# Reshaping a minibinder around a loop tryptophan of NADH-quinone oxidoreductase

A tryptophan in a loop was the landmark of this site on NADH-quinone oxidoreductase from Chloroflexota. Near it lay hydrophobic side chains, accessible backbone and several charged residues, all facing a 64-residue helical minibinder.

Target: MPVQALTGAELAERLNQGVPASVERWEGGVVWVEPSKVEDVARFLRDDSSLDFQFLNAISAIDFIEYFDVVYHLTSFRLQHTAVIKTRLHGRESLSVPSVYHVWQGADFQEREVWDLMGVEFQGHPNMKRIMLWEGFEGHPLRKDFL

Starting binder: SKKKRVLIEHIIAMRALIIDLLANSNGDGIDEKIKPIRKPVLKYEIKKEPDDPPLANLFKQGLQ

Predicted structure:
């Protein structure tokens, strides 16, 4: 059965109605959301019956030097559709967003991986420890300026 | 650089290990299972290097 990706415009319209002031912009198949609204957006995307995003495929981060995008890939198996949500964090220090641990259990180890390797902290995660690198490791090795 | 490549190889290996552990145990106790594997390079002991200052030995362990 084919899985359809929602367009950014469709997703942005739904988010503007369900979580006001959460959409910063959209382009193609992607919506950027206000960092402080990430948990509320996640909960809406999971709970709205016409969206029903019950599955978190992946969390990743992209280092664009002057800012980072945190990327969420979502699937609704019941509705056979997918979505891509991003949130943009400016700067290179003290980067954080609310955890979505309480929205999708699959966020547990993926948020730890992103923090470990890229240095984005997830506020409210119950066990924010390195998972790939050892205790005492300094820095975040997948950043573009890591030596 | 060679140090970053070794570190990336370590990360890839840890990812594969974690995926395998999750397939077999649903993540229960994962921190205790990965702890020995992550740590062995932190306690590198350098002996018979009379020209090295003691603090330099702490920074020669792999990519940590």
């Amino acid at each position: 059965m084919p899985v359809q990706a929602l367009t950014g415009a469709e997703l942005a319209e739904r988010l503007n109605q369900g979580v006001p002031a959460s959409v910063e912009r959209w382009e193609g198949g992607v919506v950027w959301v206000e960092p402080s609204k990430v948990e509320d957006v996640a909960r809406f995307l999971r709970d709205d019956s016409s969206l029903d995003f019950q599955f978190l495929n992946a969390i990743s981060a992209i280092d664009f030097i002057e800012y980072f995008d945190v990327v969420y890939h979502l699937t609704s198996f019941r509705l056979q559709h997918t979505a891509v949500i991003k949130t943009r964090l400016h700067g290179r220090e003290s980067l954080s967003v609310p955890s979505v641990y309480h929205v999708w259990q699959g966020a547990d180890f993926q948020e730890r991986e992103v923090w470990d390797l890229m240095g984005v902290e997830f506020q409210g995660h119950p066990n924010m420890k390195r998972i790939m690198l050892w205790e005492g490791f300094e820095g975040h090795p997948l950043r573009k300026d890591f030596l | 650089s060679k140090k970053k490549r070794v570190l990336i190889e370590h990360i890839i290996a840890m990812r594969a290990l974690i995926i395998d552990l999750l397939a077999n145990s649903n993540g229960d106790g994962i921190d205790e299972k990965i702890k020995p594997i992550r740590k062995p390079v932190l306690k590198y002991e350098i002996k018979k290097e009379p020209d090295d200052p003691p603090l330099a030995n702490l920074f020669k362990q792999g990519l940590q």

Every binding outcome was a computational prediction, and every structure was likewise computed, not measured. Each design was built on the baseline, the best design up to that point, and compared with it.

## Design 1: H10F

H10F scored below the starting baseline. In the binder's first helix, His10 had hydrogen-bonded to the backbone of target Met132. Phenylalanine could not make that bond, and the variant had no reliable pose.

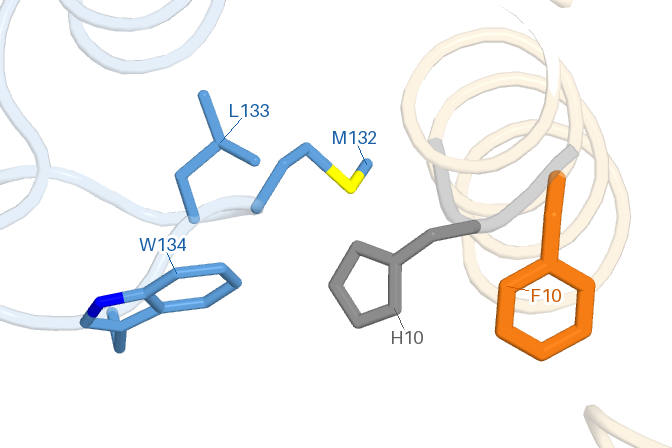
H10F beside target Met132, Leu133 and Trp134, with the old side chain gray, the new one orange and target residues blue. Dashes in these pictures mark polar contacts in a single prediction; the text follows the consensus of the predictions, so the two can differ.

## Design 2: I11R

I11R was predicted to be deleterious. Ile11, in helix 1, had rested against target Leu117 and Pro141. The new pose was uncertain, but this nonpolar patch was probably a poor home for a charge.

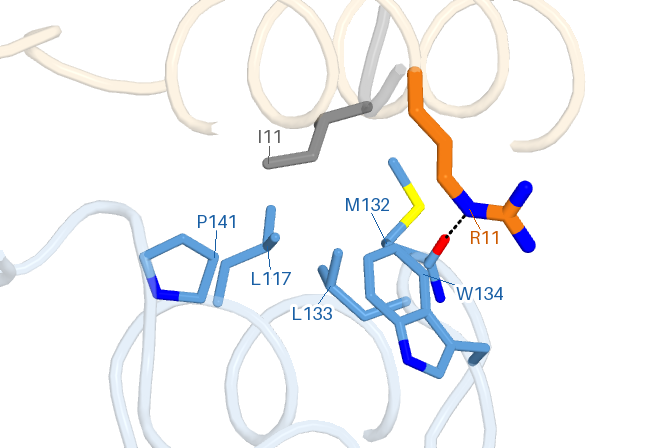
I11R with target Leu117, Met132, Leu133, Trp134 and Pro141.

## Design 3: I34H

The calculation disfavored I34H. Ile34, in helix 2, had met target Ile131, pairing two aliphatic side chains. A polar ring may have fitted less well, though no dependable model showed how.

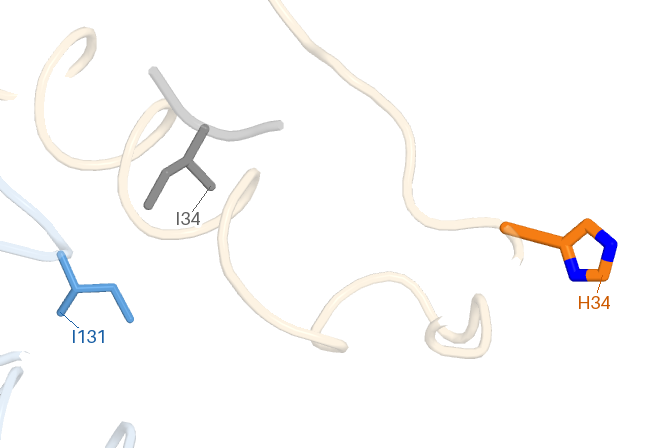
I34H overlaid on the earlier pose, beside target Ile131.

## Design 4: R15M + G27M

R15M + G27M gave a poorer predicted binder. Arg15, in helix 1, had formed a salt bridge with target Glu113 and lain against Met132, while Gly27, in a binder loop, had grazed target Phe109. Lost charge or added loop bulk could have been responsible; the pose was unresolved.

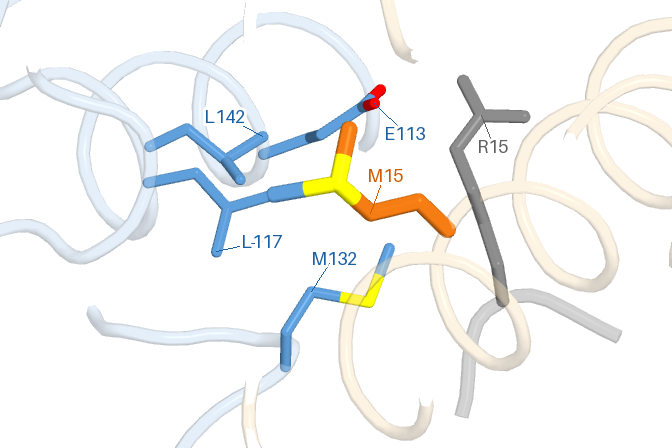
R15M with target Glu113, Leu117, Met132 and Leu142.

## Design 5: H10M

H10M was predicted to diminish binding. Methionine offered flexibility but no equivalent of the His10 hydrogen bond to the target's Met132 backbone. Without a trustworthy pose, the cause remained open.

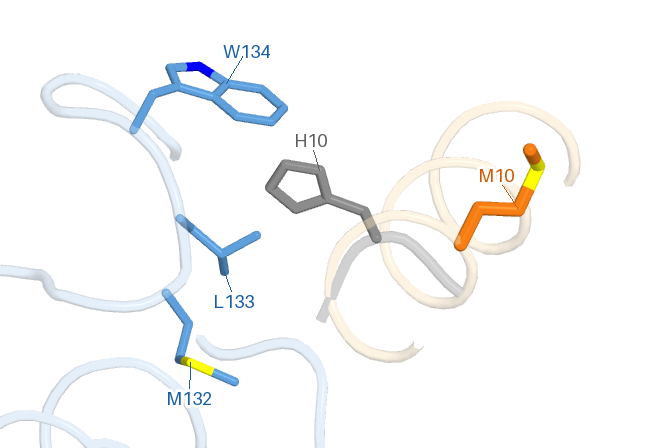
H10M with target Met132, Leu133 and Trp134.

## Design 6: R15V + L63I

R15V + L63I scored below the baseline and could not be placed with confidence. Valine lacked the charge and reach to pair with target Glu113. Leu63, in helix 3, had made no lasting target contact, so the lost salt bridge was the likelier cause.

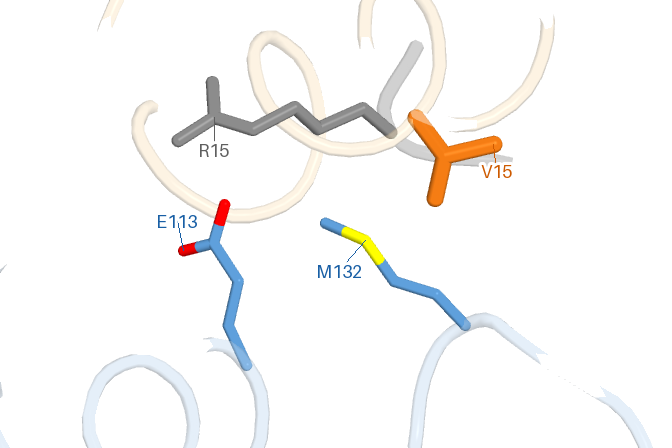
R15V with target Glu113 and Met132.

## Design 7: I30L + L42S

I30L + L42S was disfavored by the calculation. In helix 2, Ile30 had contacted target Phe109, and Leu42 had covered Trp134. One change altered branching and the other removed hydrophobic surface, but the uncertain model could not separate their effects.

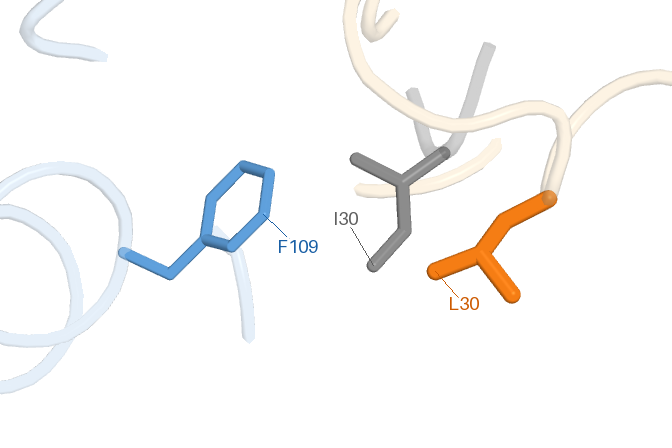
I30L overlaid on the earlier pose, beside target Phe109.

## Design 8: D31F

With D31F, predicted binding fell. Asp31, in helix 2, had made salt bridges with target Arg112 and Lys129 and a hydrogen bond to Asn127. No reliable pose emerged, plausibly because phenylalanine could satisfy none of these partners.

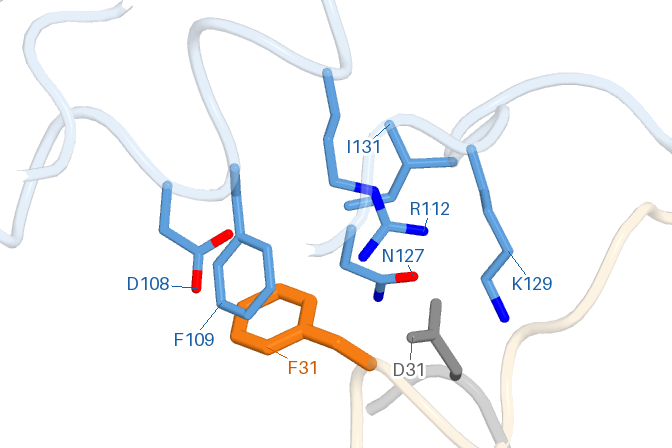
D31F overlaid on the earlier pose, with target Asp108, Phe109, Arg112, Asn127, Lys129 and Ile131.

## Design 9: K39R + L42I

K39R + L42I was predicted to be neutral. In helix 2, Arg39 only brushed target Trp134, as the lysine had. The pose shifted and Ile42 lost steady contact with that ring, at no evident net cost. The baseline stood.

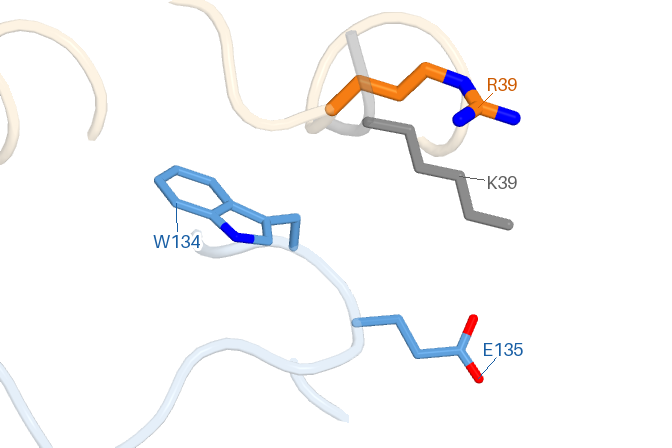
K39R with target Trp134 and Glu135.

## Design 10: R38Y

R38Y scored level with the baseline and was not kept. From helix 2, Arg38 had hydrogen-bonded to the target backbone at Arg130 and Leu133 while lying along Met132, Leu133 and Trp134. In a shifted pose, tyrosine retained that packing and bonded to the Ile131 backbone, suggesting that another large hydrogen-bond donor could serve.

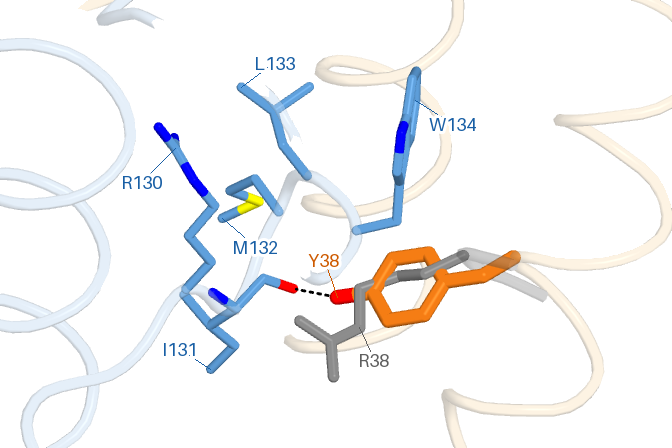
R38Y with target Arg130, Ile131, Met132, Leu133 and Trp134.

## Design 11: P40R + L42I

P40R + L42I was predicted to boost binding and became the baseline. Ile42 kept the contact with target Trp134 this time, and binder His10 also reached the ring. Position 40 had no steady target contact before or after. Removing a proline may have regularized helix 2, but neither change was tested alone.

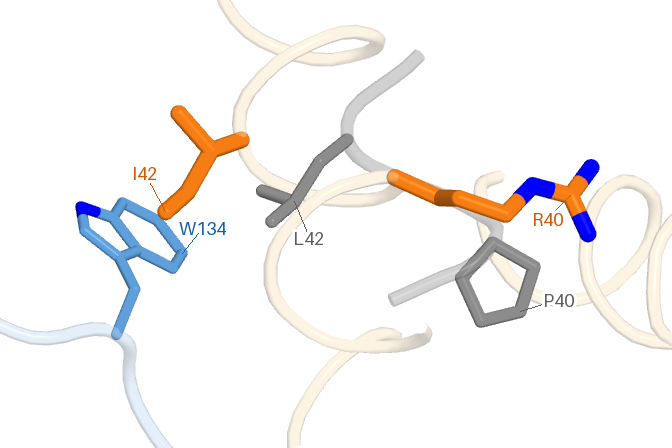
L42I and P40R with target Trp134, the old binder overlaid on the new pose.

## Design 12: R38E

R38E was a poorer predicted binder, with no dependable pose. Glutamate could not donate the hydrogen bonds that Arg38 had made to the target's Arg130 and Leu133 backbone. It also offered less surface to Trp134 than arginine or tyrosine, which may have added to the loss.

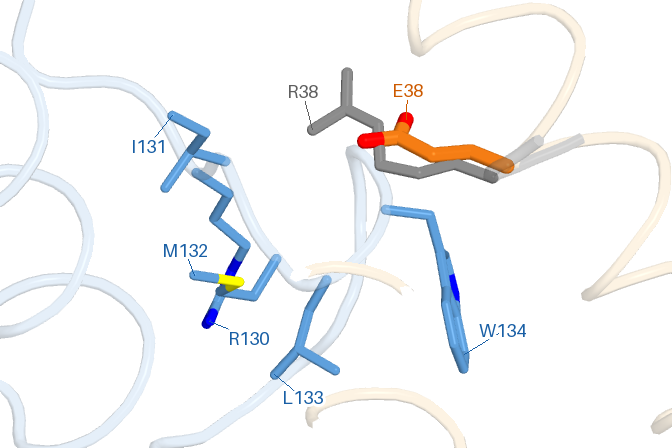
R38E with target Arg130, Ile131, Met132, Leu133 and Trp134.

## Design 13: I30V

The calculation was indifferent to I30V. The smaller branched side chain still reached target Phe109. Elsewhere, binder Lys39 settled against Trp134, while binder Asp31 lost its salt bridge to Lys129. The baseline kept Ile30.

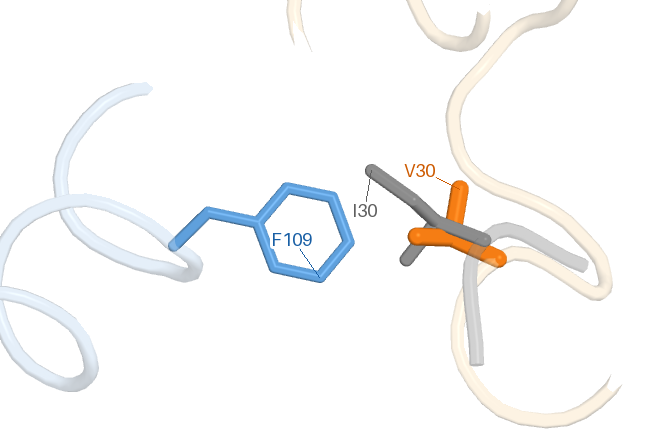
I30V beside target Phe109.

## Design 14: I11M

I11M scored below the baseline, in which Ile11 touched target Leu117 and Leu142. The variant's pose was uncertain. Since both methionine and arginine had fared poorly, this spot seemed to need a compact, branched shape as well as hydrophobicity.

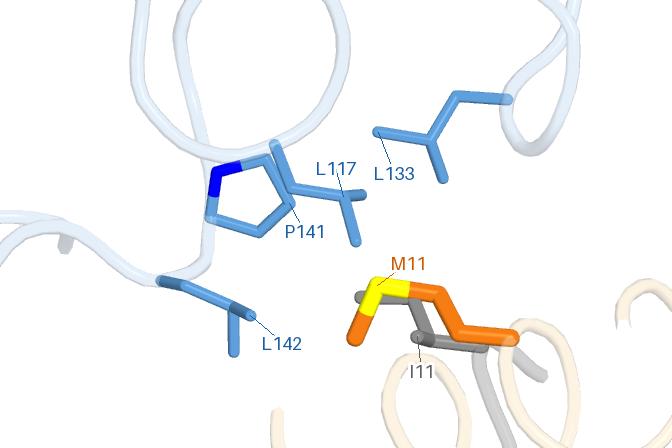
I11M with target Leu117, Leu133, Pro141 and Leu142.

## Design 15: L22V + I34A

L22V + I34A was predicted to be strongly deleterious. Leu22, in helix 1, had leaned on target Phe109, and Ile34 on Ile131. Shortening both probably left this hydrophobic patch poorly covered, although no reliable pose was found and neither share of the loss was isolated.

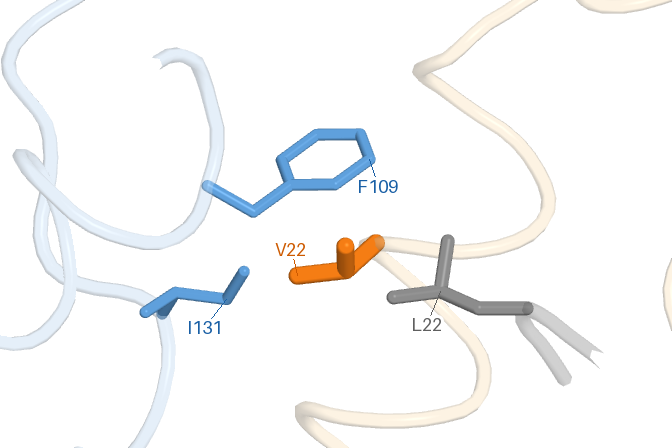
L22V overlaid on the earlier pose, with target Phe109 and Ile131.

## Design 16: E45F

E45F scored far above the baseline and replaced it. Neither side chain at this helix 2 position made steady target contact. In helix 1, however, Lys3 gained packing with target Phe146 and a hydrogen bond to the Leu147 backbone, and Ile8 met Leu142. Binder His10 left Trp134, and Arg38 lost its bond to the Arg130 backbone. The effect appeared indirect, perhaps through the binder's own packing; the contacts did not establish a cause.

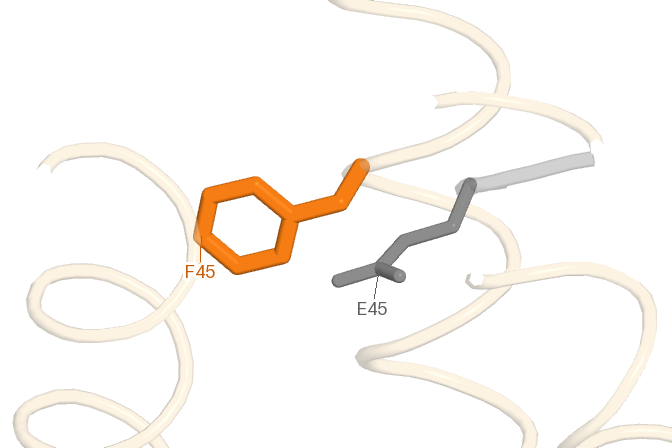
E45F with the old binder overlaid on the new pose and no target residue near enough to draw.

## Design 17: H10L + R15V

H10L + R15V was predicted to diminish binding. Leu10 lost the hydrogen bond to the target's Met132 backbone and scarcely reached Leu133. Val15 stayed against Met132 but gave up the Glu113 salt bridge. Binder Lys3 also released target Phe146 and Leu147, and new contacts from Lys4, Leu7 and Arg38 apparently did not compensate.

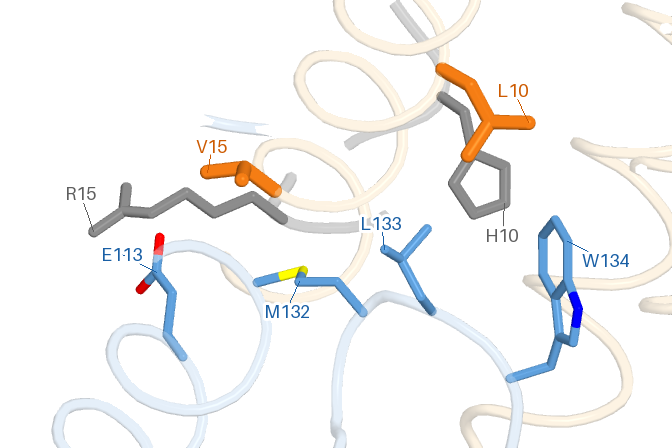
R15V and H10L with target Glu113, Met132, Leu133 and Trp134.

## Design 18: H10F + P50K

H10F + P50K was favored by the calculation and carried forward. Phe10 traded the histidine's hydrogen bond for packing against target Leu133 and Trp134. Binder Arg38 bonded to the Met132 backbone instead, while Ile18 lost contact with Met132. Position 50, in a loop, remained without a steady target partner. H10F alone had been disfavored in the starting binder, so its value probably depended on the intervening changes or on P50K.

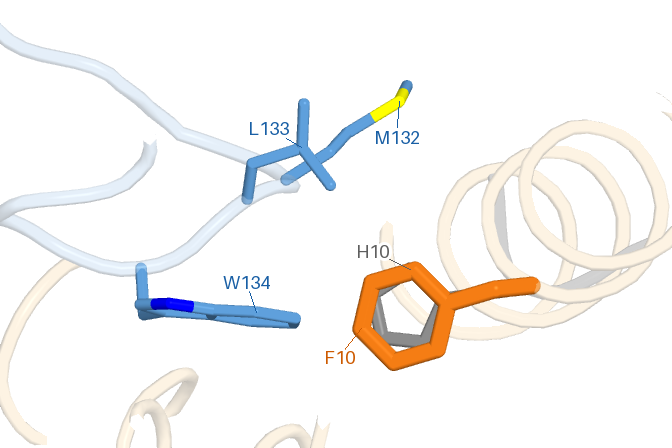
H10F with target Met132, Leu133 and Trp134.

## Design 19: R15K + I42A

R15K + I42A was predicted to be neutral and was not retained. Lys15 preserved the salt bridge with target Glu113 and the contact with Met132, suggesting that either long cation suited the position. Ala42 no longer held Trp134, while binder Arg38 gained packing with Leu133.

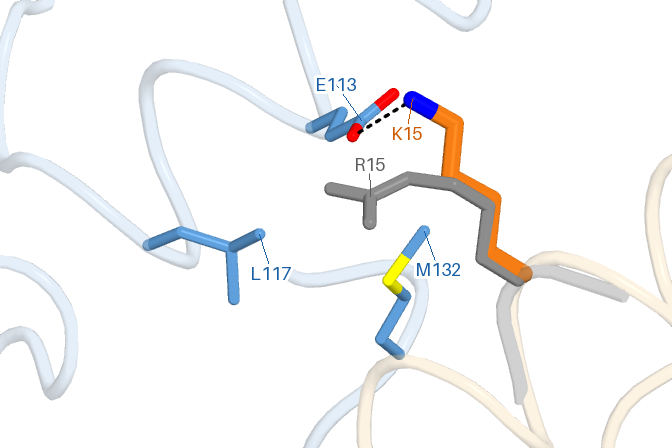
R15K with target Glu113, Leu117 and Met132.

## The resulting binder

Design 18 was the best overall, carrying H10F + P40R + L42I + E45F + P50K. It scored far above the starting binder, and its interface was modelled with confidence.

Final binder: SKKKRVLIEFIIAMRALIIDLLANSNGDGIDEKIKPIRKRVIKYFIKKEKDDPPLANLFKQGLQ

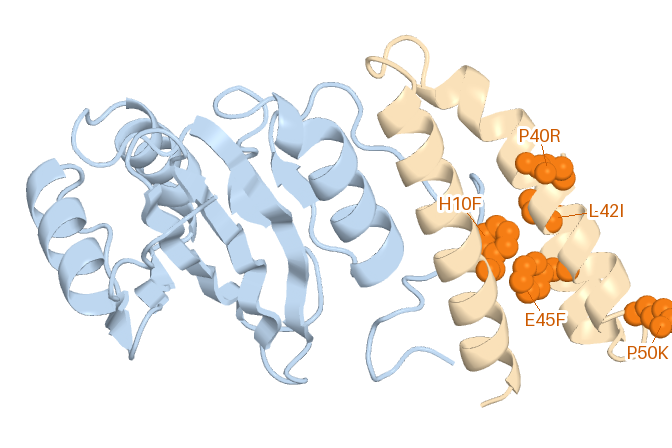
The final complex, with the target pale blue, the binder pale orange and side chains that differ from the start as orange spheres.

## What this target wants

The predictions favored broad hydrophobic coverage. Binder Leu22 and Ile30 covered target Phe109, Ile18 and Ile34 covered Ile131, and Met14 met Met132. Ile11 fitted against Leu117 and Pro141, with Leu7 and Ile8 extending the patch to Phe137, Phe146 and Leu142. Target Trp134 was surrounded by binder Phe10, Arg38, Ile42, Leu58 and Phe59. Valine was tolerated at position 30, as was alanine at 42 alongside R15K.

Among polar contacts, the calculation favored arginine or lysine at binder position 15 for target Glu113, aspartate at 31 for Arg112 and Asn127, and a large donor, arginine or tyrosine, at 38 for the loop backbone. Binder Lys3 and Lys4 bonded to the backbone near the target's C-terminus.

The predictions argued against long side chains at 11, histidine at 34, shrinking 22 and 34 together, losing the charges at 15 or 31, and an acid at 38. They favored phenylalanine at 10 only in the later background, and at 45 even without direct target contact.